Designing an antibody Fv against FlgN

The target is the flagellar biosynthesis protein FlgN from Clostridiaceae, or possibly one domain of it. The site considered here is a mostly helical surface with some loop residues, mixing charged, polar and nonpolar side chains.

Target sequence: MLLELKHIMEEEYTVLKKLLEALREQNRYLVRREAFNLDKIVKILEERSKNVALLEMKRRKLTKNRPMREIIEEAKDDNLKKIYEDIVEVLQKMQFQKDTNEALIKHGMIFTHQMLRALNPNVEAKTYNSIGRSR

Starting Fv: VH: QVQLVQSGAEVKKPGASVKVSCKASGYTFTEDAIHWVRQAPGQGLEWMGYIRPKADYKSYHQNFKDRVTMTRDTSISTAYMELSRLRSDDTAVYYCARAKEDYFGDNPLDIWGQGTTVTVSS VL: DIVMSQSPSSLSASVGDRVTITCKSSQSVLNLLTGENYLAWYQQKPGKSPKLLIYWADTRASGVPDRFSGSGSGTDFTLTISSLQPEDFATYYCQQSSSGYTFGQGTKLEIK

A model of the two together, with the target as the first chain:
């Protein structure tokens, strides 16, 4: 279980980093008003989001929906703890970048409304969004 | 075994403040979020906000943002909710509730306190 | 805020009946990074605190009898009680946690 769990989480981290990179590219396209590239990057964001969801489903099945903090405490495995912390950090950065991109879109950038709805991570440090908080 | 125990009922005058406590036991207090939810007589549930005790991070619903303060004391595993400038329509039962946390988001409110009745009257 | 609308507001039923309660959100509560719908159901009896029944739309909380089931996705959700018991007469709330935290207005289930 532990070795397979680390593998799933390492893959998850890798795809999350690629998703963050795509959000940063989206930011650049928004600032430069590159409308054709905005359609392209939306498809990349959707594809990478689906990959994360598949890996997350595998992780939850493997762990029987137990919180990762409980598993890390029981395992006392520094490598597993590090992977978990890296994932949390990437999710925080993704939420910040998503909120920044959303603000740019509200100022009249060319953009599909569906992309904003597709990326809605509910991360601990960023459960408040950049515009406000949960309502 | 896992439980949240709240402070007793309070009667307040308009303009006063109330501070409700919520003591956790049976789990590691700093690892999970504490939410506050209120329920006016005969009404539904209204979410007020939450605190993450480890980081001392808070998020408040817009309707309470200017009047609510959520704090905690990790040495006694206790969360607090203070609501200021009370009005008669703040009369309600105030609940604390735990959400177990994971890196993709909060789980639902799986453990609730018994509730604290706050009555605001002249 | 995501608005949560429950239907019906109240319902009368007899022990043994099959009961369905619906919940509709103004926006999708699906999290694309987890593949889960962030929709929960709570039971509350008079004078008591709410009790979690269902989370992620269809996952039963620990200790909840299997006569309770949840279904739905996106914006439309259903709580089903397959064979109503005397202890099931209560008010039921749905709740989303996809964007902030919002409760439905409640559905009161009464004995007929």
């Amino acid at each position: 279980m532990l070795l397979e769990l680390k593998h799933i989480m390492e893959e998850e981290y890798t795809v999350l980093k690629k998703l963050l990179e795509a959000l940063r590219e989206q930011n650049r396209y928004l600032v430069r008003r590159e409308a054709f590239n905005l359609d392209k990057i939306v498809k990349i964001l959707e594809e990478r989001s689906k990959n994360v969801a598949l890996l997350e489903m595998k992780r939850r099945k493997l762990t029987k929906n137990r919180p990762m903090r409980e598993i890390i405490e029981e395992a006392k495995d520094d490598n597993l703890k590090k992977i978990y912390e890296d994932i949390v950090e990437v999710l925080q950065k993704m939420q910040f970048q998503k909120d920044t991109n959303e603000a740019l879109i509200k100022h009249g950038m060319i953009f599909t409304h569906q992309m904003l709805r597709a990326l809605n991570p509910n991360v601990e440090a960023k459960t408040y969004n950049s515009i406000g908080r949960s309502r | 075994q896992v439980q949240l125990v709240q402070s007793g009922a309070e009667v307040k005058k308009p303009g006063a403040s109330v501070k409700v406590s919520c003591k956790a036991s049976g789990y590691t207090f700093t690892e999970d979020a504490i939410h506050w939810v209120r329920q006016a007589p005969g009404q539904g549930l209204e979410w007020m906000g939450y605190i993450r005790p480890k980081a001392d991070y808070k998020s408040y619903h817009q309707n309470f943002k200017d009047r609510v303060t959520m704090t905690r004391d990790t040495s006694i595993s206790t969360a607090y909710m203070e609501l200021s400038r009370l009005r008669s329509d703040d009369t309600a039962v105030y609940y604390c509730a735990r959400a177990k946390e994971d890196y993709f988001g909060d789980n639902p409110l799986d453990i609730w306190g018994q509730g604290t009745t706050v009555t605001v009257s002249s | 805020d995501i608005v949560m609308s429950q239907s019906p507001s109240s319902l009368s039923a007899s022990v043994g009946d099959r009961v369905t309660i619906t919940c509709k959100s103004s926006q999708s509560v699906l999290n694309l990074l987890t593949g889960e719908n962030y929709l929960a159901w709570y039971q509350q009896k008079p004078g008591k605190s709410p009790k979690l029944l269902i989370y992620w739309a269809d996952t039963r909380a620990s200790g909840v009898p299997d006569r309770f089931s949840g279904s739905g996705s996106g914006t439309d959700f259903t709580l089903t009680i397959s064979s109503l018991q005397p202890e099931d007469f209560a008010t039921y709330y749905c709740q989303q946690s996809s964007s902030g935290y919002t409760f439905g207005q409640g559905t009161k289930l009464e004995i007929k």

Binder residues carry H: for the heavy chain or L: for the light chain, and target residues have no prefix. Numbering runs sequentially along each chain rather than by an antibody scheme. Every structure and outcome here comes from prediction, and no binding has been measured.

1. The starting Fv has no reliably modelled position on FlgN, so what happens when L:Y38S removes an aromatic ring from CDR-L1? The mutant is predicted to bind more weakly. Its placement is also uncertain, so no contacts explain the result, and the start remains the current lead.

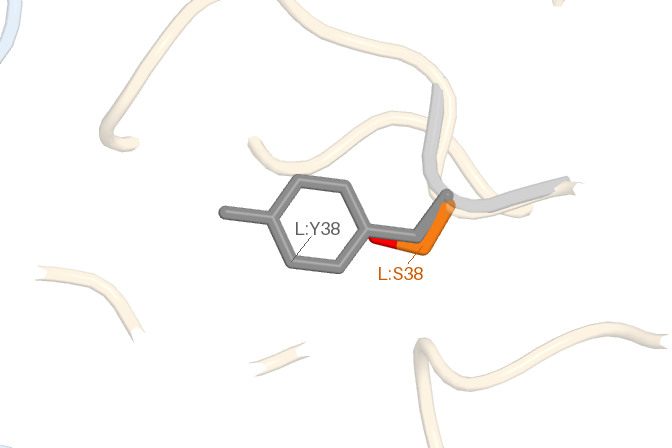
L:Y38S is shown with the old binder laid onto the new pose, the old side chain gray and the new orange; target residues, blue in other close-ups, are too distant to draw. Only one of the repeated predictions is pictured each time, with dashes for its possible hydrogen bonds; the text goes by what most predictions agree on, which may be fewer bonds.

2. What about L:E36L, which replaces a CDR-L1 glutamate that has no assignable partner? This is a far better predicted binder and becomes the current lead. The Fv now has a defined pose, with L:L36 against R60. Although glutamate might seem the natural partner for arginine, leucine probably suits the hydrocarbon stretch of that long side chain.

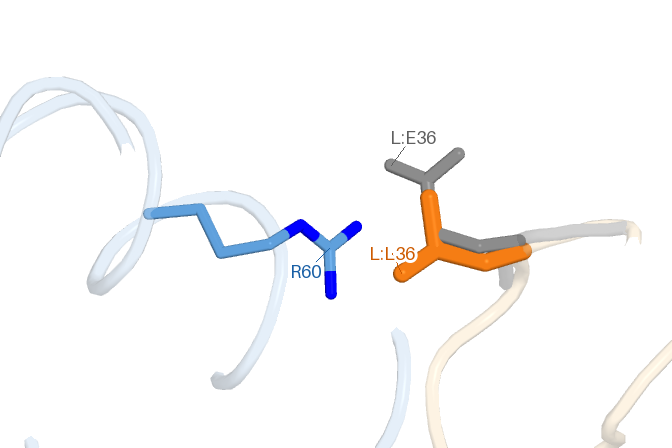
L:E36L is shown with target R60.

3. In CDR-H1, H:A33 makes no consistent contact, so how does H:A33Y fare? It is computed to be unfavorable. The tyrosine only grazes R135, the pose shifts, and H:D102 loses its packing on M68. In this background, fitting the ring may disturb contacts elsewhere.

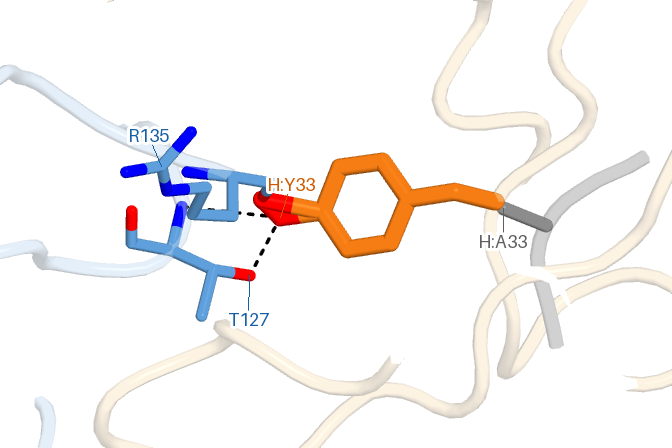
H:A33Y is shown with target T127 and R135.

4. H:E31 forms a salt bridge with R69, L:L32 brushes S49 and A53, L:G35 brushes A53, and L:S99 has no regular partner. What follows from H:E31D/L:L32I/L:G35L/L:S99R? The mutant is a poorer predicted binder. H:D31 keeps the salt bridge, L:I32 rests on S49, L:L35 rests on A53, and L:R99 stays unengaged. These contacts do not explain the decline.

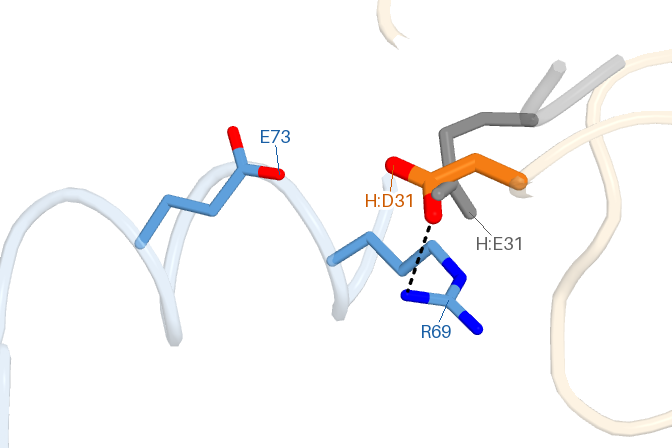
H:E31D is shown with target R69 and E73.

5. How about H:E31N/H:P53I/L:L32I/L:L36I, which alters the R69 salt bridge, a noncontacting proline, the light touch on S49 and A53, and the packing on R60? It is predicted to bind far more weakly. No dependable pose remains. Lost charge or altered branching beside R60 could be responsible, but the effects cannot be separated.

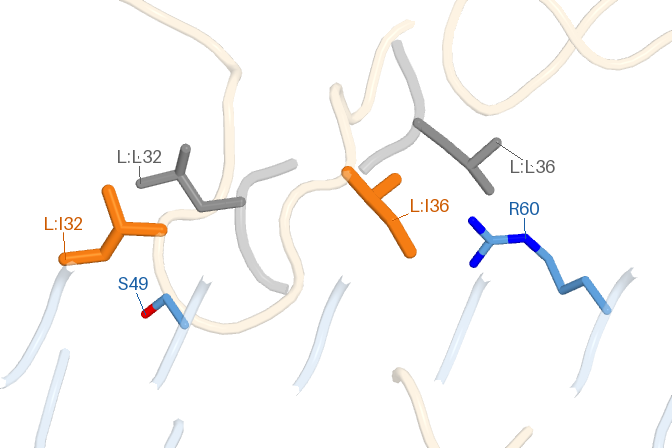
L:L32I/L:L36I is shown with target S49 and R60.

6. And H:T28I/H:E31N/L:L32I/L:L36Q, which changes the same contacting residues along with a threonine that has no partner? The combination is predicted to be strongly deleterious. H:N31 touches and hydrogen bonds to R69 without a salt bridge, L:I32 meets S49, L:Q36 only skims R60, and H:I28 remains free. The pose shifts, bringing H:F104 onto V52. Poorer complementarity to both arginines is a plausible cause.

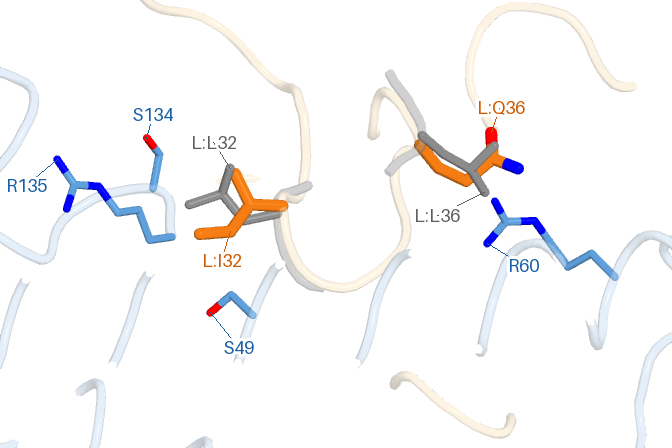
L:L32I/L:L36Q is shown with target S49, R60, S134 and R135.

7. In CDR-L2, L:T59 lightly touches N65. What does L:T59I do? The substitution is computed to be highly unfavorable. Isoleucine holds no contact, and the Fv shifts, again placing H:F104 against V52. This edge may prefer a small polar residue, though so faint a contact hardly explains the size of the loss.

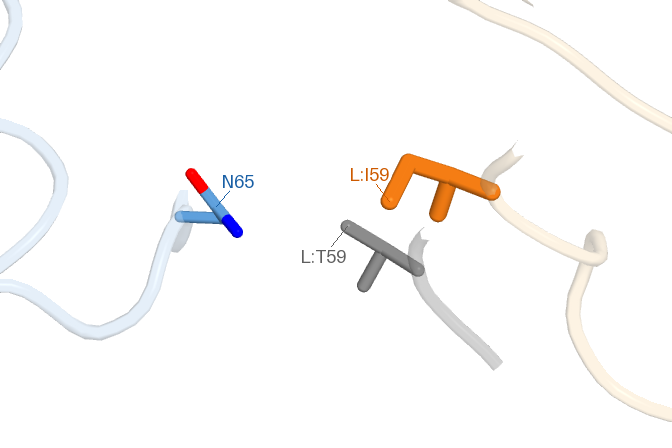
L:T59I is shown with target N65.

8. What if H:E31V alone replaces the glutamate paired with R69? Predicted binding is much weaker. Valine still lies against R69, but the salt bridge is gone, as are the backbone hydrogen bond from H:E101 to R69 and the packing of H:D102 on M68. The acid probably helps hold CDR-H3 in place as well.

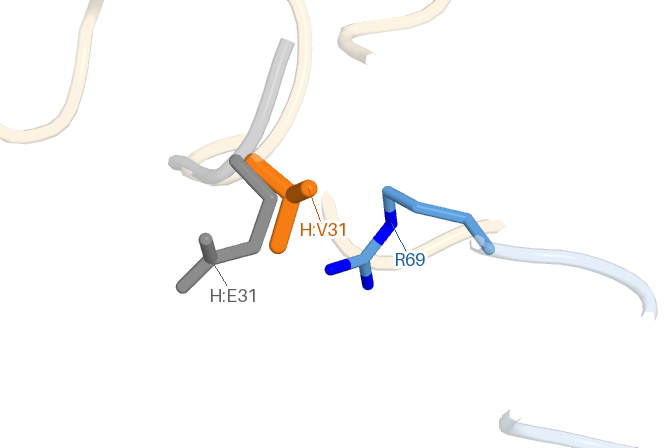
H:E31V is shown with target R69, the old binder laid onto the new pose.

9. L:T34 hydrogen bonds to R60 through its backbone, so how does L:T34L turn out? It is a far poorer predicted binder. The Fv can no longer be placed with confidence. Even a backbone contact can depend on the side chain, and threonine may support the required loop shape.

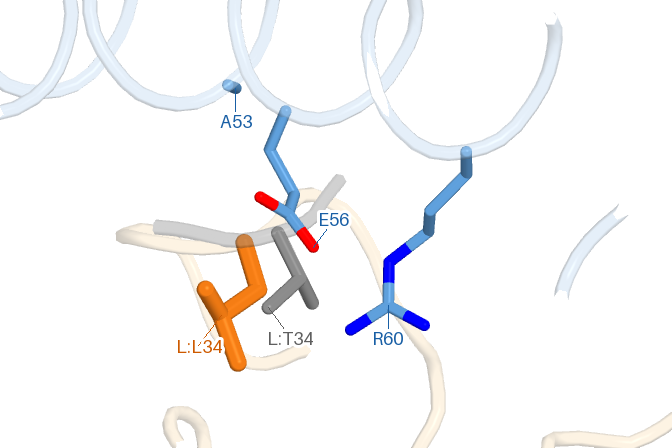
L:T34L is shown with target A53, E56 and R60.

10. What comes of H:A55P/H:N107S/L:L36I/L:A61E, where only the leucine, against R60, has a steady contact beforehand? The mutant is predicted to bind much more weakly. Its pose is unresolved. Both mutants containing L:L36I lose their pose, which casts suspicion on isoleucine, but neither isolates it.

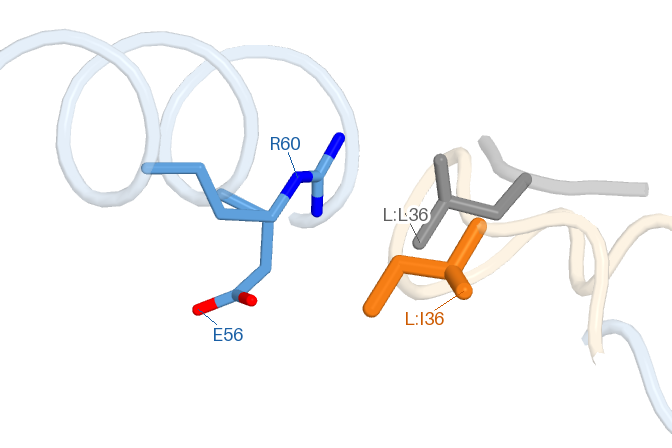
L:L36I is shown with target E56 and R60.

11. H:D32 pairs with R69, H:D102 lies against P67 and M68, and L:L36 meets R60. H:Y103 hydrogen bonds to E12, E56 and R59 while nestling among M68, Y84, I87 and L91. What does H:D32E/H:D102Y/H:Y103A/L:L36M do? It is predicted to be roughly neutral, and the current lead stays. The pose is different: H:E32 pairs with R60, H:Y102 meets A53 and M57, H:A103 meets A53, and L:M36 meets E46 and S49. New contacts apparently compensate, which says little about tolerance within the original pose.

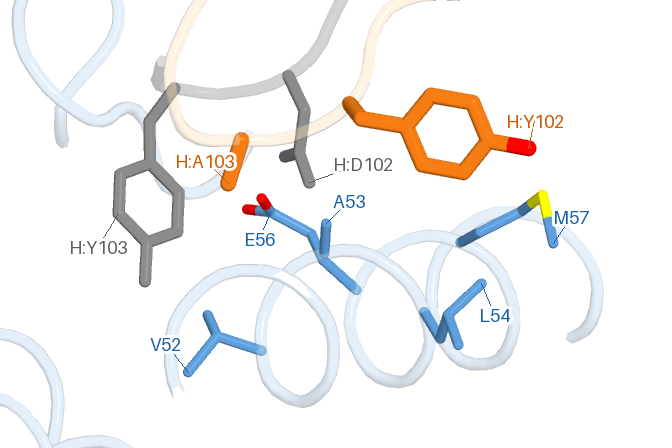
H:D102Y/H:Y103A is shown with target V52, A53, L54, E56 and M57, the old binder laid onto the new pose.

12. L:L33 sits against S49 and V52 and shares a backbone hydrogen bond with A53. How does L:L33F compare? It is predicted to be severely deleterious. No trustworthy pose emerges, perhaps because the rigid ring cannot fit against the helix as leucine does.

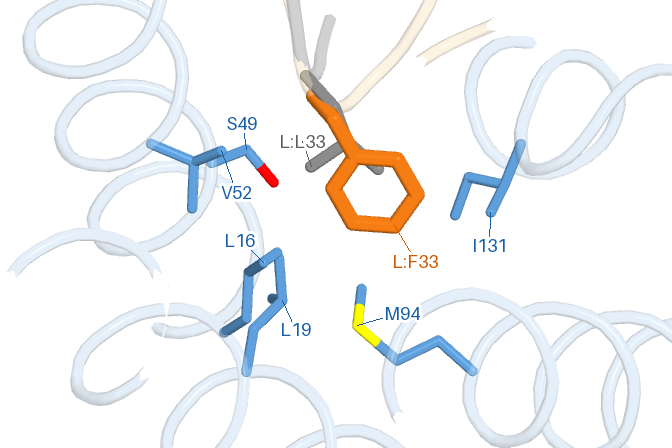
L:L33F is shown with target residues including L19, S49, V52 and M94.

13. Next door, L:L32 only grazes S49 and A53, so what of L:L32Y? This mutant is computed to be very unfavorable. Tyrosine makes the same faint contacts, but the pose moves: H:Y103 gains V88, H:F104 gains E12 and V52, and H:D102 loses its packing on M68. The added contacts seem not to repay the displacement.

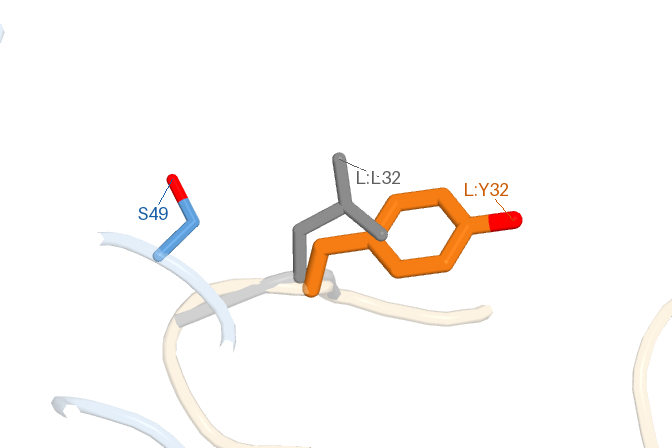
L:L32Y is shown with target S49.

14. What happens with H:A33Y/H:A55N/H:G105P/L:S99R, all at positions without a lasting target contact? The mutant is predicted to bind more tightly and becomes the current lead. H:Y33 and H:R52 hydrogen bond to Q92, H:Y57 packs against it, and H:N55 brushes it. H:P105 skims Q95, and L:R99 forms a salt bridge with E102. Meanwhile H:K100 leaves P67 and E70, and L:W56 leaves R60. The Q92 cluster may drive the gain, but no single substitution can take credit. Since H:A33Y alone is computed to be unfavorable, context appears to matter.

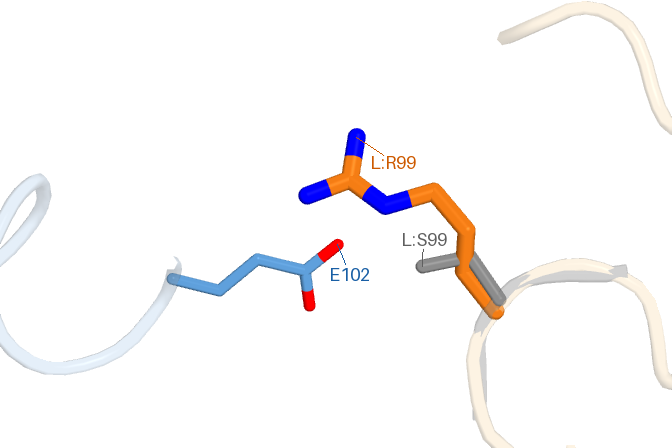
L:S99R is shown with target E102, the old binder laid onto the new pose.

15. In CDR-L3, L:S98 just reaches K98. What is the effect of L:S98V? It is predicted to be beneficial and is carried into the current lead. Valine has no persistent target contact, and H:Y57 loses its packing on Q92, so the contacts leave the gain unexplained.

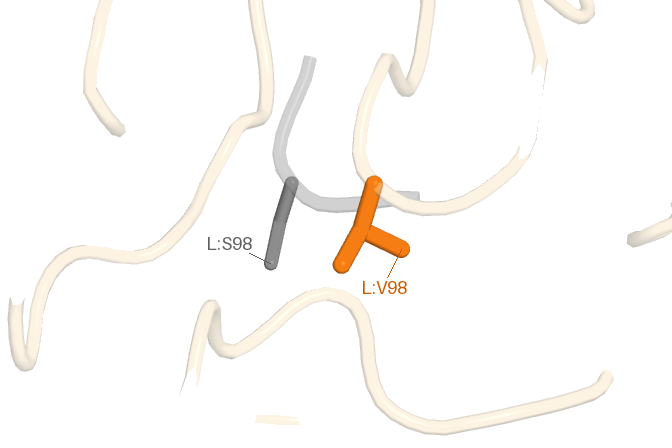
L:S98V is shown with no target residue near enough to draw.

16. L:R99 pairs with E102 but also sits near the positive K106, so where does L:R99Y come out? Predicted binding is about unchanged, and the current lead keeps its arginine. Tyrosine leans on R133 instead. Losing an attraction and a repulsion together may roughly cancel.

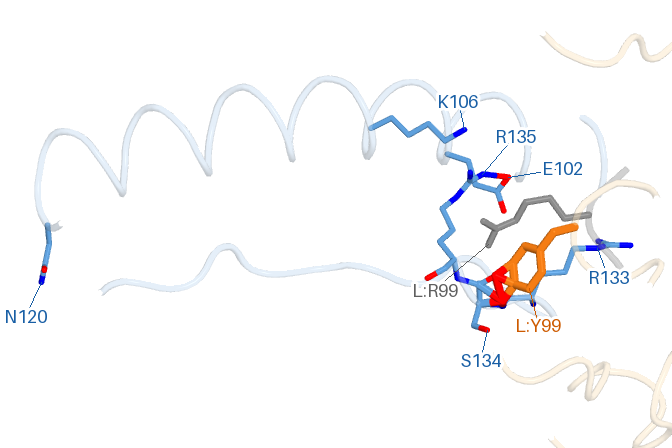
L:R99Y is shown with target residues including E102, K106 and R133.

17. H:E31 pairs with R69, H:K100 puts a like charge near that arginine, L:N31 has no fixed partner, and L:R99 pairs with E102. What does H:E31N/H:K100R/L:N31D/L:R99S yield? It is a poorer predicted binder. H:N31 keeps the backbone hydrogen bond to R69 without the salt bridge, H:R100 retains the like charge, and neither L:D31 nor L:S99 engages the target. H:Y103 also loses E12 and its backbone hydrogen bond to Y84. The lost charge pairs and loosened tyrosine may each contribute.

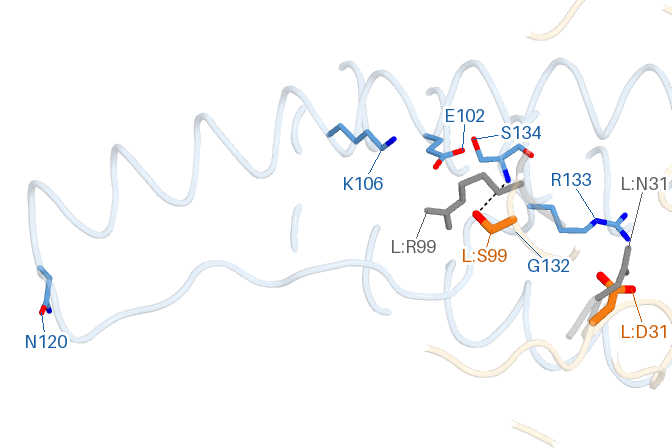
L:N31D/L:R99S is shown with target residues including E102, K106 and N120.

The best design overall is mutant 15, a far better predicted binder than the start, with a confidently modelled interface. It carries H:A33Y/H:A55N/H:G105P/L:E36L/L:S98V/L:S99R.

Final Fv: VH: QVQLVQSGAEVKKPGASVKVSCKASGYTFTEDYIHWVRQAPGQGLEWMGYIRPKNDYKSYHQNFKDRVTMTRDTSISTAYMELSRLRSDDTAVYYCARAKEDYFPDNPLDIWGQGTTVTVSS VL: DIVMSQSPSSLSASVGDRVTITCKSSQSVLNLLTGLNYLAWYQQKPGKSPKLLIYWADTRASGVPDRFSGSGSGTDFTLTISSLQPEDFATYYCQQSVRGYTFGQGTKLEIK

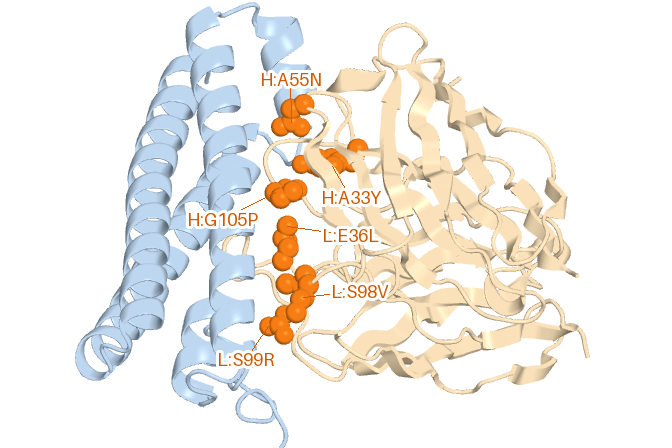
The final complex is shown with the target pale blue, the binder pale orange, and side chains that differ from the start as orange spheres.

What, then, does FlgN want from a binder? The predictions favor acidic side chains at H:E31 and H:D32 facing R69, supported by H:E101 and H:D102 along the stretch from P67 to R69. In this pose they favor an aromatic center, with H:Y103 among M9, E12, E56, R59, M68, Y84 and I87, and H:F104 against E56 and L91. In CDR-L1 they favor leucine at L:L36 against R60, leucine at L:L33 against S49 and V52, and threonine at L:T34, whose backbone meets R60.

Around that core, hydrogen bonds from H:Y33 and H:R52 to Q92 are favored as part of a combination. L:V98 is preferred to serine for reasons the contacts do not reveal, and tyrosine serves about as well as L:R99. The predictions argue against removing the charge of H:E31, putting aromatic rings in place of L:L32 or L:L33, and exchanging L:T34 or L:T59 for larger nonpolar residues.